What a helical minibinder needs at a tryptophan-lined groove on a MarR family regulator

The residue that stands out at this site is a tryptophan. It lines a greasy pocket with a leucine, a phenylalanine and a valine, and the surface around it carries both acidic residues and arginines. The target is a MarR family transcriptional regulator from Pseudomonadota; proteins of this family typically bind DNA and control gene expression. The binder is a 74-residue minibinder that meets it with two helices. Every structure and outcome below is computed, and none has been measured in a lab.

Target sequence: MQIETFFPYRLAVTAEAFSRQLVAVYGREYGLSREEWRLLFLLEDAGSLNSLELSNRTSLDKVQVSRAAARLEGKGLITREILDSDRRLRDFTITPAGEALFLRAFRDVERRAAEILGAMDPDDLAAFERGVAALDQAMARVTQPGSGRGAAFPRPRGAAGAG
Starting binder: SRRERLEELLRRAAKAFREFSRVLAQVLRALREANESGASPEEARRIRREYLKKFFMSEGDMEEYIRAVRELAQ

Predicted starting complex, target first:
């Protein structure tokens, strides 16, 4: 398989390069790793979350979450509360310093993202967005049981499961 | 077995690519609309924030897909 002509791979590599541009913003200016950024983002959004919720939503394992949380706590950006009723769970809460730092960093990240995409020809950006959306829809059609040929009729409405 | 590992790698790669591509489409749309929006500035900011959150939480899928394809190509 020639990797350089495989469009899904080329798309992923390009998106990773875009991600690195954003990582540079919160990493260089604010000293945050990718893992720390993910945790801080979720905690700023929710106020507090336990370690299981963080692991599930970030797709990080327990060791990665624990390590990133320890670094954020050491920076004073989050605090930890241990519940007497369940020693296996930790509630992590964003601090006012963590909230303020996140909001500044996110504004800079958002600006960088807009700058990169704003450098594209608007017609090219629109076509790219349509192309990626079309690819997503095509994959969904192909992976559905019974999909493909006989898509001439709408699915029955109200065929929701009992549950 | 080597066959089981290859099949699992392909399954993981396909899942990772679907999640990554769906999120990427949403992010591109949200960022483009922020430049052309008729929505209130607060509503546009809220939309962009939500999709950028999804992008950052899906980065692992993107990286896993890249690694899996590189392994398959060797």
């Amino acid at each position: 398989m020639q990797i350089e002509t495989f469009f899904p791979y080329r798309l992923a590599v390009t998106a990773e390069a875009f991600s690195r541009q954003l990582v540079a913003v919160y990493g260089r200016e604010y000293g945050l790793s990718r893992e720390e950024w993910r945790l801080l983002f979720l905690l700023e959004d929710a106020g507090s979350l336990n370690s299981l919720e963080l692991s599930n939503r970030t797709s990080l394992d327990k060791v990665q979450v624990s390590r990133a949380a320890a670094r954020l706590e050491g920076k004073g950006l989050i605090t930890r509360e241990i519940l007497d009723s369940d020693r296996r769970l930790r509630d992590f809460t964003i601090t006012p310093a963590g909230e303020a730092l996140f909001l500044r960093a996110f504004r800079d990240v958002e600006r960088r993202a807009a700058e990169i995409l704003g450098a594209m020809d608007p017609d090219d950006l629109a076509a790219f967005e349509r192309g990626v959306a079309a690819l997503d829809q095509a994959m969904a059609r192909v992976t559905q049981p019974g999909s493909g040929r006989g898509a001439a009729f709408p699915r029955p409405r109200g065929a929701a499961g009992a549950g | 077995s080597r066959r089981e590992r290859l099949e699992e790698l392909l399954r993981r790669a396909a899942k990772a690519f679907r999640e990554f591509s769906r999120v990427l489409a949403q992010v591109l749309r949200a960022l483009r609309e922020a430049n052309e929006s008729g929505a209130s500035p607060e509503e546009a900011r809220r939309i962009r924030r939500e999709y950028l959150k999804k992008f950052f939480m899906s980065e692992g899928d993107m990286e896993e897909y890249i690694r899996a394809v590189r392994e398959l190509a060797q």

In the starting model, the binder's Phe56 fills the pocket formed by the target's Leu22, Trp37, Phe41 and Val109. Each round below is compared with the current template, the best design so far.

The first round makes one substitution, Asn35→Arg on helix 1, and it is predicted to leave binding about unchanged. Neither Asn35 nor Arg35 holds a steady contact with the target. That probably explains the flat result, since a new charge gains little without a partner. The template stays as it is.

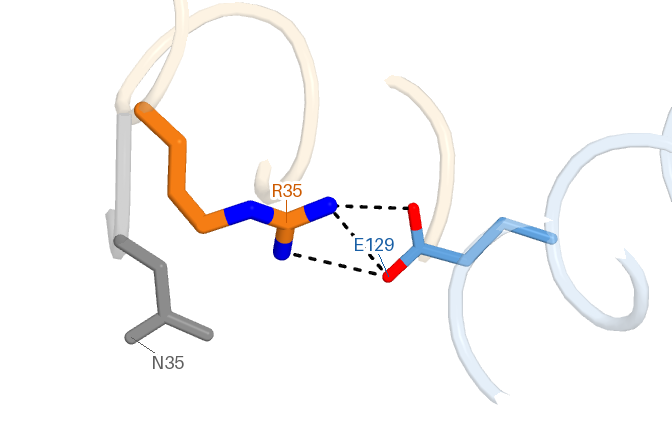
Close-up of Asn35→Arg, with the old side chain gray, the new one orange and the target's Glu129 blue. Here and below, any dashes link polar atoms that lie close in one sampled model; some don't hold up in repeat predictions, and the text doesn't count them.

Next come Arg29→Asn on helix 1 with Arg48→Tyr and Tyr65→Lys on helix 2. Together they are predicted to weaken binding by a large margin. In the template, Arg29 rests on the target's Glu129, Arg48 forms a salt bridge with Glu110, and Tyr65 lies against Pro8, Tyr9 and Ala12. The variant's modelled pose is too uncertain to show what replaces these contacts. Losing two positive charges near acidic residues may contribute, but the three effects can't be separated. The template is kept.

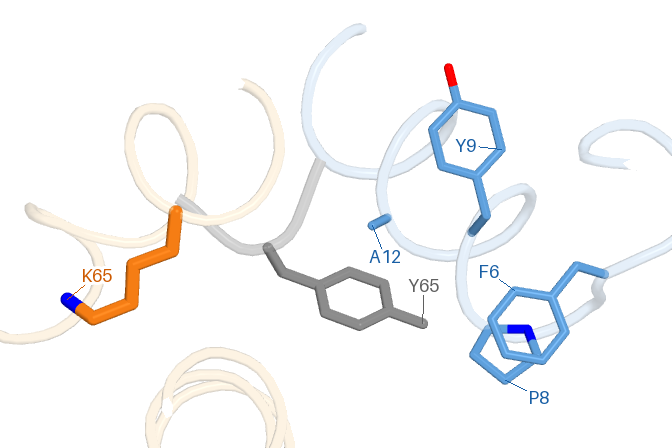
Close-up of Tyr65→Lys, with the target's Phe6, Pro8, Tyr9 and Ala12.

Arg48→Gln alone, on helix 2, is predicted to weaken binding. The salt bridge to Glu110 goes, and Gln48 only grazes Glu110 and Ala114. The neighboring Arg49 now pairs with Glu110, giving up its salt bridges to Glu44 and Asp45 and its contact with Phe41. Lys53 picks up Glu44 and Phe106. The displacement of Arg49 is a plausible reason for the loss. The template does not change.

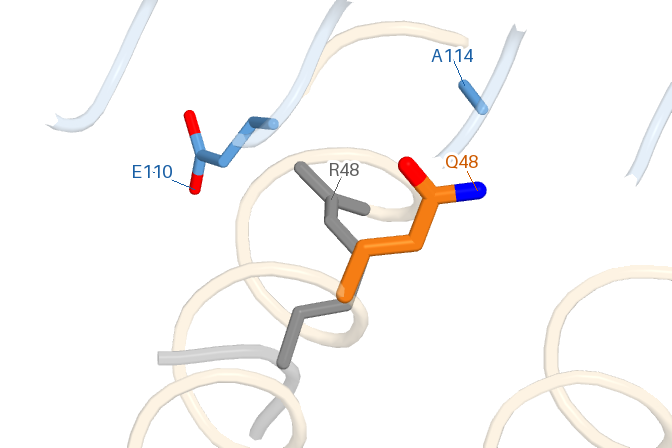
Close-up of Arg48→Gln, with the target's Glu110 and Ala114.

The following round combines three helix 2 substitutions, Phe56→Met, Tyr65→Asn and Ile66→Phe, and is predicted to weaken binding by a large margin. Phe56 had filled the tryptophan pocket while its backbone hydrogen-bonded to Arg38. Tyr65 had covered Pro8, Tyr9 and Ala12, and Ile66 had touched Ala12, Val13 and Glu16. The new pose can't be read with confidence, so the contacts don't say which change matters most. Swapping aromatic Tyr65 for small, polar Asn probably costs some greasy contact. None of the three is carried forward.

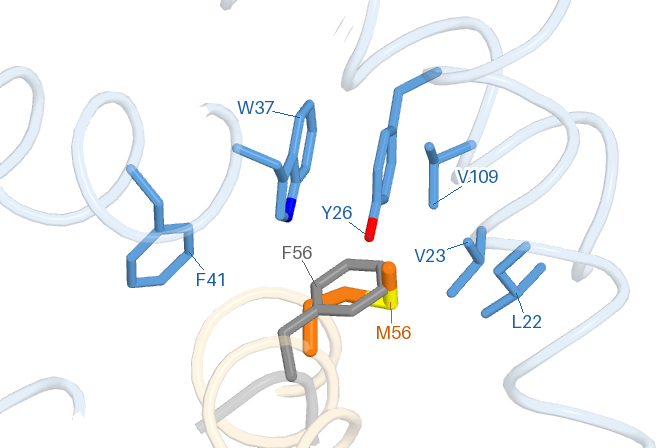
Close-up of Phe56→Met, with the target's Leu22, Val23, Tyr26, Trp37, Phe41 and Val109.

Glu59→Pro, on helix 2, is predicted to weaken binding by a large margin. Glu59 forms salt bridges with the target's Arg34 and Arg38 and a hydrogen bond with Ser19; Pro59 has no steady contact at all. Small shifts elsewhere, such as Phe55 reaching Leu22, don't make up for it. Proline carries no charge to offer two arginines, which is the likeliest reason. Glu59 stays in the template.

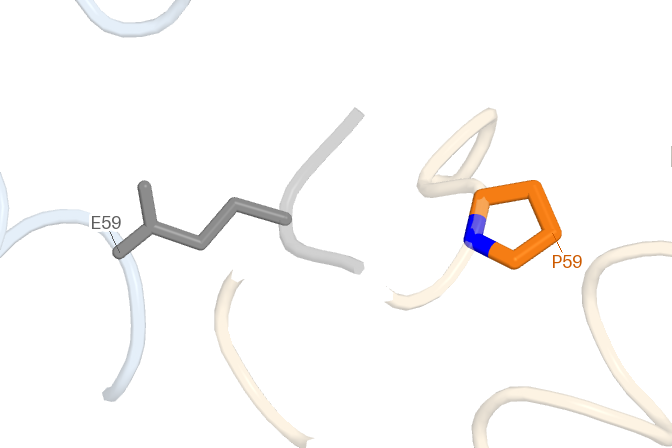
Close-up of Glu59→Pro, with no target residue close enough to be drawn.

On helix 1, Phe17→Ser is predicted to weaken binding. Phe17 sits against Pro8, Leu11, Leu135 and Met139, whereas Ser17 makes only slight contact with Pro8 and Met139. A small polar side chain probably can't cover this greasy patch. Phe17 is retained.

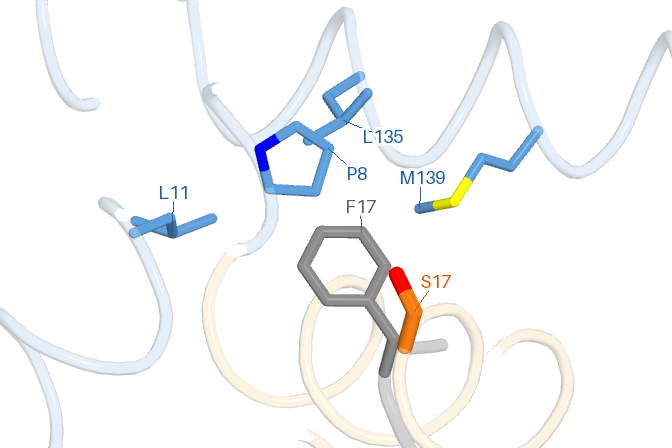
Close-up of Phe17→Ser, with the target's Pro8, Leu11, Leu135 and Met139.

Arg18→Asn on helix 1 is then combined with Arg45→Met and Met62→Gly on helix 2, and the set is predicted to weaken binding by a large margin. Asn18 rests on Met139 more firmly than Arg18 did, and residue 45 still only skims Glu110. Met62 had covered Ala15 and Glu16; Gly62 leaves just a hydrogen bond from its backbone to Glu16. On helix 1, Leu24 loses Leu11 and Val132. Glycine's lack of a side chain may be part of the cause, but the round doesn't isolate it. The template is unchanged.

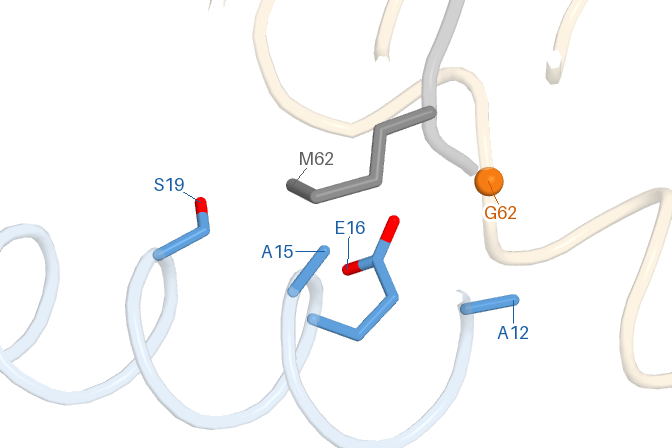
Close-up of Met62→Gly, with the target's Ala12, Ala15, Glu16 and Ser19.

Met62→Ala, tested alone, is predicted to leave binding about the same. Ala62 has only a light touch on Ala12, though the nearby Glu59 gains contact with Ser19. So losing methionine's contacts is not enough by itself to explain the previous round. Met62 remains in the template.

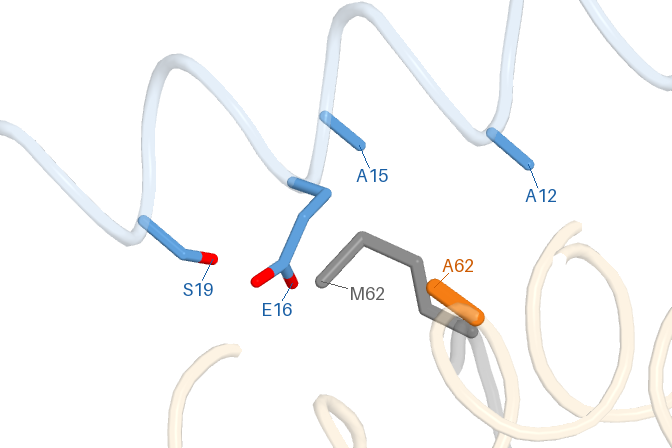
Close-up of Met62→Ala, with the target's Ala12, Ala15, Glu16 and Ser19.

With Val27→Leu on helix 1, no real change in binding is predicted. Neither side chain makes steady contact with the target, so one greasy residue probably does as well as the other here. The template keeps Val27.

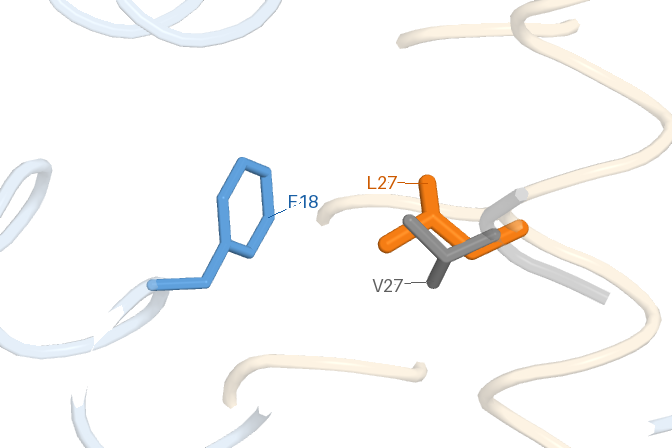
Close-up of Val27→Leu, with the target's Phe18.

Arg18→Trp and Arg32→Gln on helix 1, together with Arg70→Lys on helix 2, are predicted to weaken binding. Trp18 gains firm contact with Met139. Against that, Gln32 loses the salt bridge to Glu129, and Lys70 keeps its contact with Tyr9 but not the hydrogen bond. Met57 also leaves Phe41. The lost charge pairing at Glu129 may matter, though nothing here isolates it. All three substitutions are dropped.

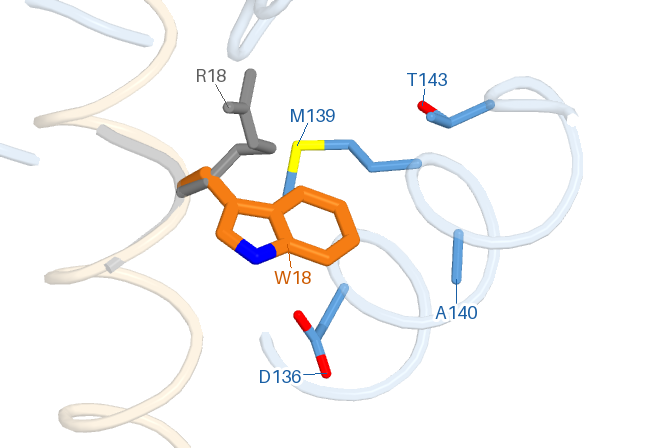
Close-up of Arg18→Trp, with the target's Asp136, Met139, Ala140 and Thr143.

Arg48→Ser returns to a helix 2 position seen earlier, and is predicted to leave binding about the same. The salt bridge to Glu110 is lost here too, with Ser48 just brushing that residue. Unlike with Gln48, no rearrangement of Arg49 appears, which may be why serine is tolerated. It also suggests the Arg48 salt bridge is worth little by itself. Arg48 stays.

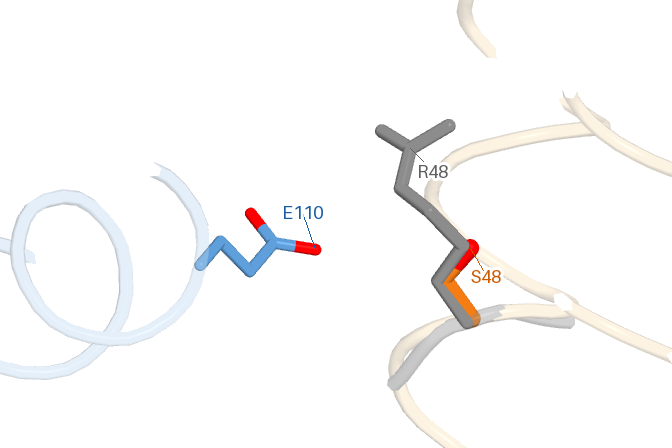
Close-up of Arg48→Ser, with the target's Glu110.

Met62→Arg, on helix 2, is predicted to strengthen binding. Arg62 keeps the contacts with Ala15 and Glu16, reaches Ala12, and adds a salt bridge to Glu16 and a hydrogen bond to Ser19. It also lies near the target's Arg34, a like charge that could cost something. The pairing with Glu16 probably outweighs that. Arg62 enters the template.

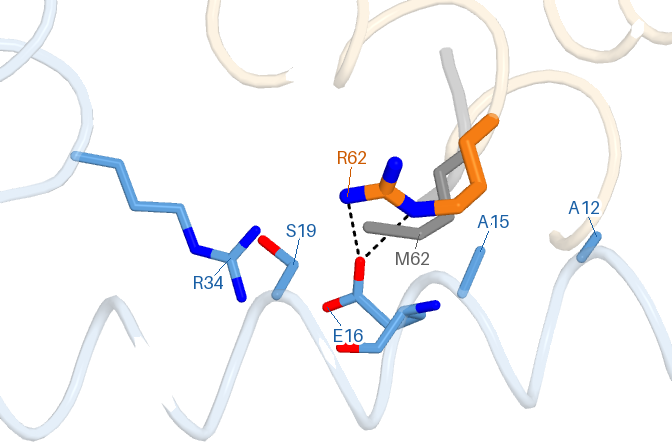
Close-up of Met62→Arg, with the target's Ala12, Ala15, Glu16, Ser19 and Arg34.

Three helix 1 substitutions follow, Leu10→Tyr, Phe20→Tyr and Arg32→Glu, and they are predicted to weaken binding by a large margin. In the template, Leu10 touches Phe153, Phe20 covers Leu11, Ala12 and Ala15, and Arg32 pairs with Glu129. The variant's pose is too uncertain to read. Glu32 would put a negative charge where a positive one had faced Glu129, a likely contributor, but the round can't apportion blame. The template, with Arg62, stands.

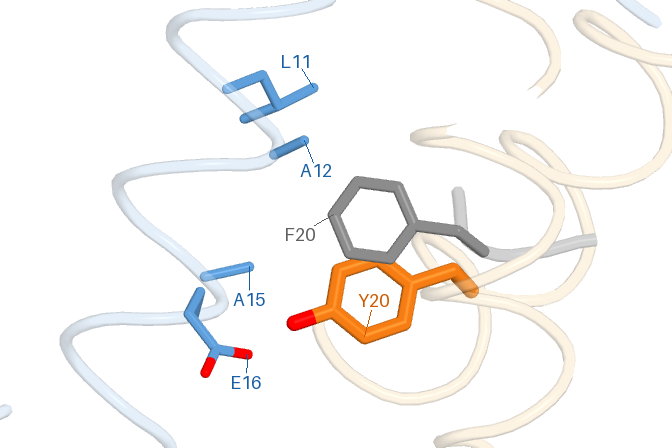
Close-up of Phe20→Tyr, with the target's Leu11, Ala12, Ala15 and Glu16.

Ser21→Val and Asn35→Arg on helix 1, plus Gly60→Pro on helix 2, are together predicted to strengthen binding. Val21 settles against Leu135, Asp136 and Met139, where Ser21 had made only passing contact. Arg35 now forms a salt bridge with Glu129, and Pro60 rests on Arg38 and Ser59. Phe17 loses Leu11 and Arg22 loses Asp136. Added greasy contact and a new charge pair plausibly help, but the gain belongs to the set: Arg35 alone changed nothing on the original template. All three join Arg62 in the template.

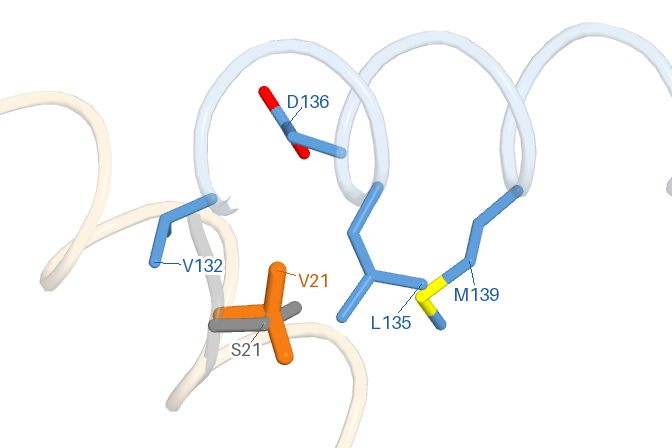
Close-up of Ser21→Val, with the target's Val132, Leu135, Asp136 and Met139.

Arg49→His, on helix 2, is predicted to leave binding about unchanged. Arg49 touches Phe41 and Phe106 and forms salt bridges with Glu44 and Asp45. His49 still touches both phenylalanines and Asp45, and hydrogen-bonds to Glu44. These retained contacts probably offset the lost salt bridges. Arg49 remains.

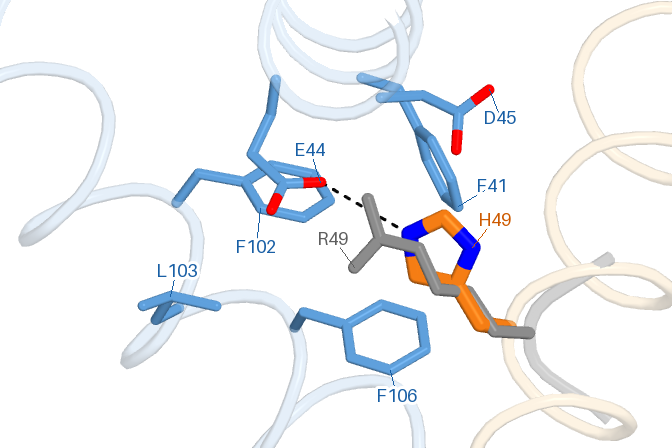
Close-up of Arg49→His, with the target's Phe41, Glu44, Asp45, Phe102, Leu103 and Phe106.

Phe17→Met on helix 1 is joined by Phe56→Tyr and Ile66→Val on helix 2, and the combination is predicted to weaken binding by a large margin. Met17 keeps Pro8 and Met139 and gains Leu11, but loses Leu135 and Ala152. Tyr56 stays against Leu22, Trp37 and Phe41, yet loses Val109 and the backbone hydrogen bond to Arg38. Val66 retains only Ala12. Reduced greasy contact is a reasonable explanation, with no way to divide it among the three. The template is not altered.

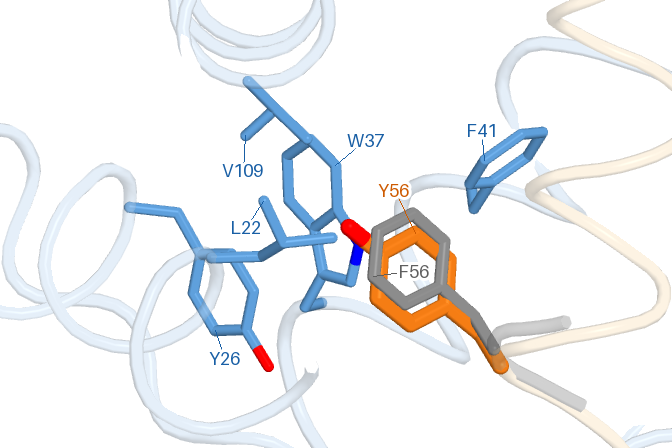
Close-up of Phe56→Tyr, with the target's Leu22, Tyr26, Trp37, Phe41 and Val109.

The best design overall is therefore the starting binder with Ser21→Val, Asn35→Arg, Gly60→Pro and Met62→Arg. It is predicted to bind far more strongly than the start.

Final binder: SRRERLEELLRRAAKAFREFVRVLAQVLRALREARESGASPEEARRIRREYLKKFFMSEPDREEYIRAVRELAQ

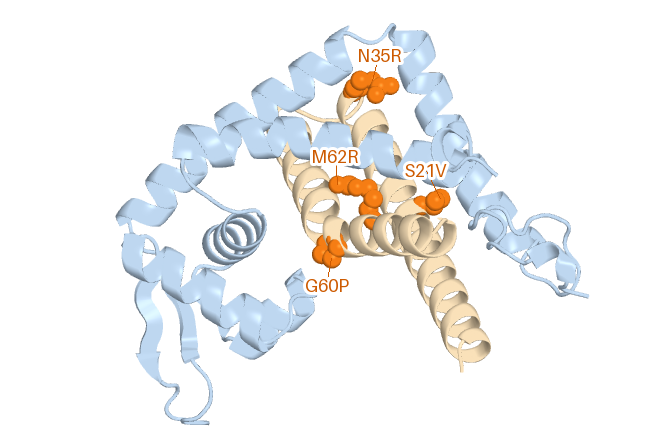
The whole final complex, with the target pale blue, the binder pale orange and the side chains that differ from the start shown as orange spheres.

What does this target want from a binder? The predictions favor a large greasy side chain at position 17, against Pro8, Leu135 and Met139; serine there is unfavorable by itself. They also favor keeping Phe56 in the tryptophan pocket, Phe20 over Leu11 and the nearby alanines, and Tyr65 and Ile66 along the Pro8 to Glu16 stretch, though changes at these four were only seen in combinations. Val21 looks useful on the same terms.

Charge should match the surface. Glu59 facing Arg34 and Arg38 is the clearest case, and proline there is best avoided. Arginine at 62, near Glu16 and Ser19, is the one single substitution predicted to help; alanine is neutral there, and glycine appeared only in a poor combination. A positive charge facing Glu129, from Arg32 or Arg35, seems sensible but is not proven separately. Positions 48 and 49 are more forgiving: serine at 48 and histidine at 49 are predicted to be tolerated, but glutamine at 48 is not, so losing a salt bridge matters less than disturbing its neighbors.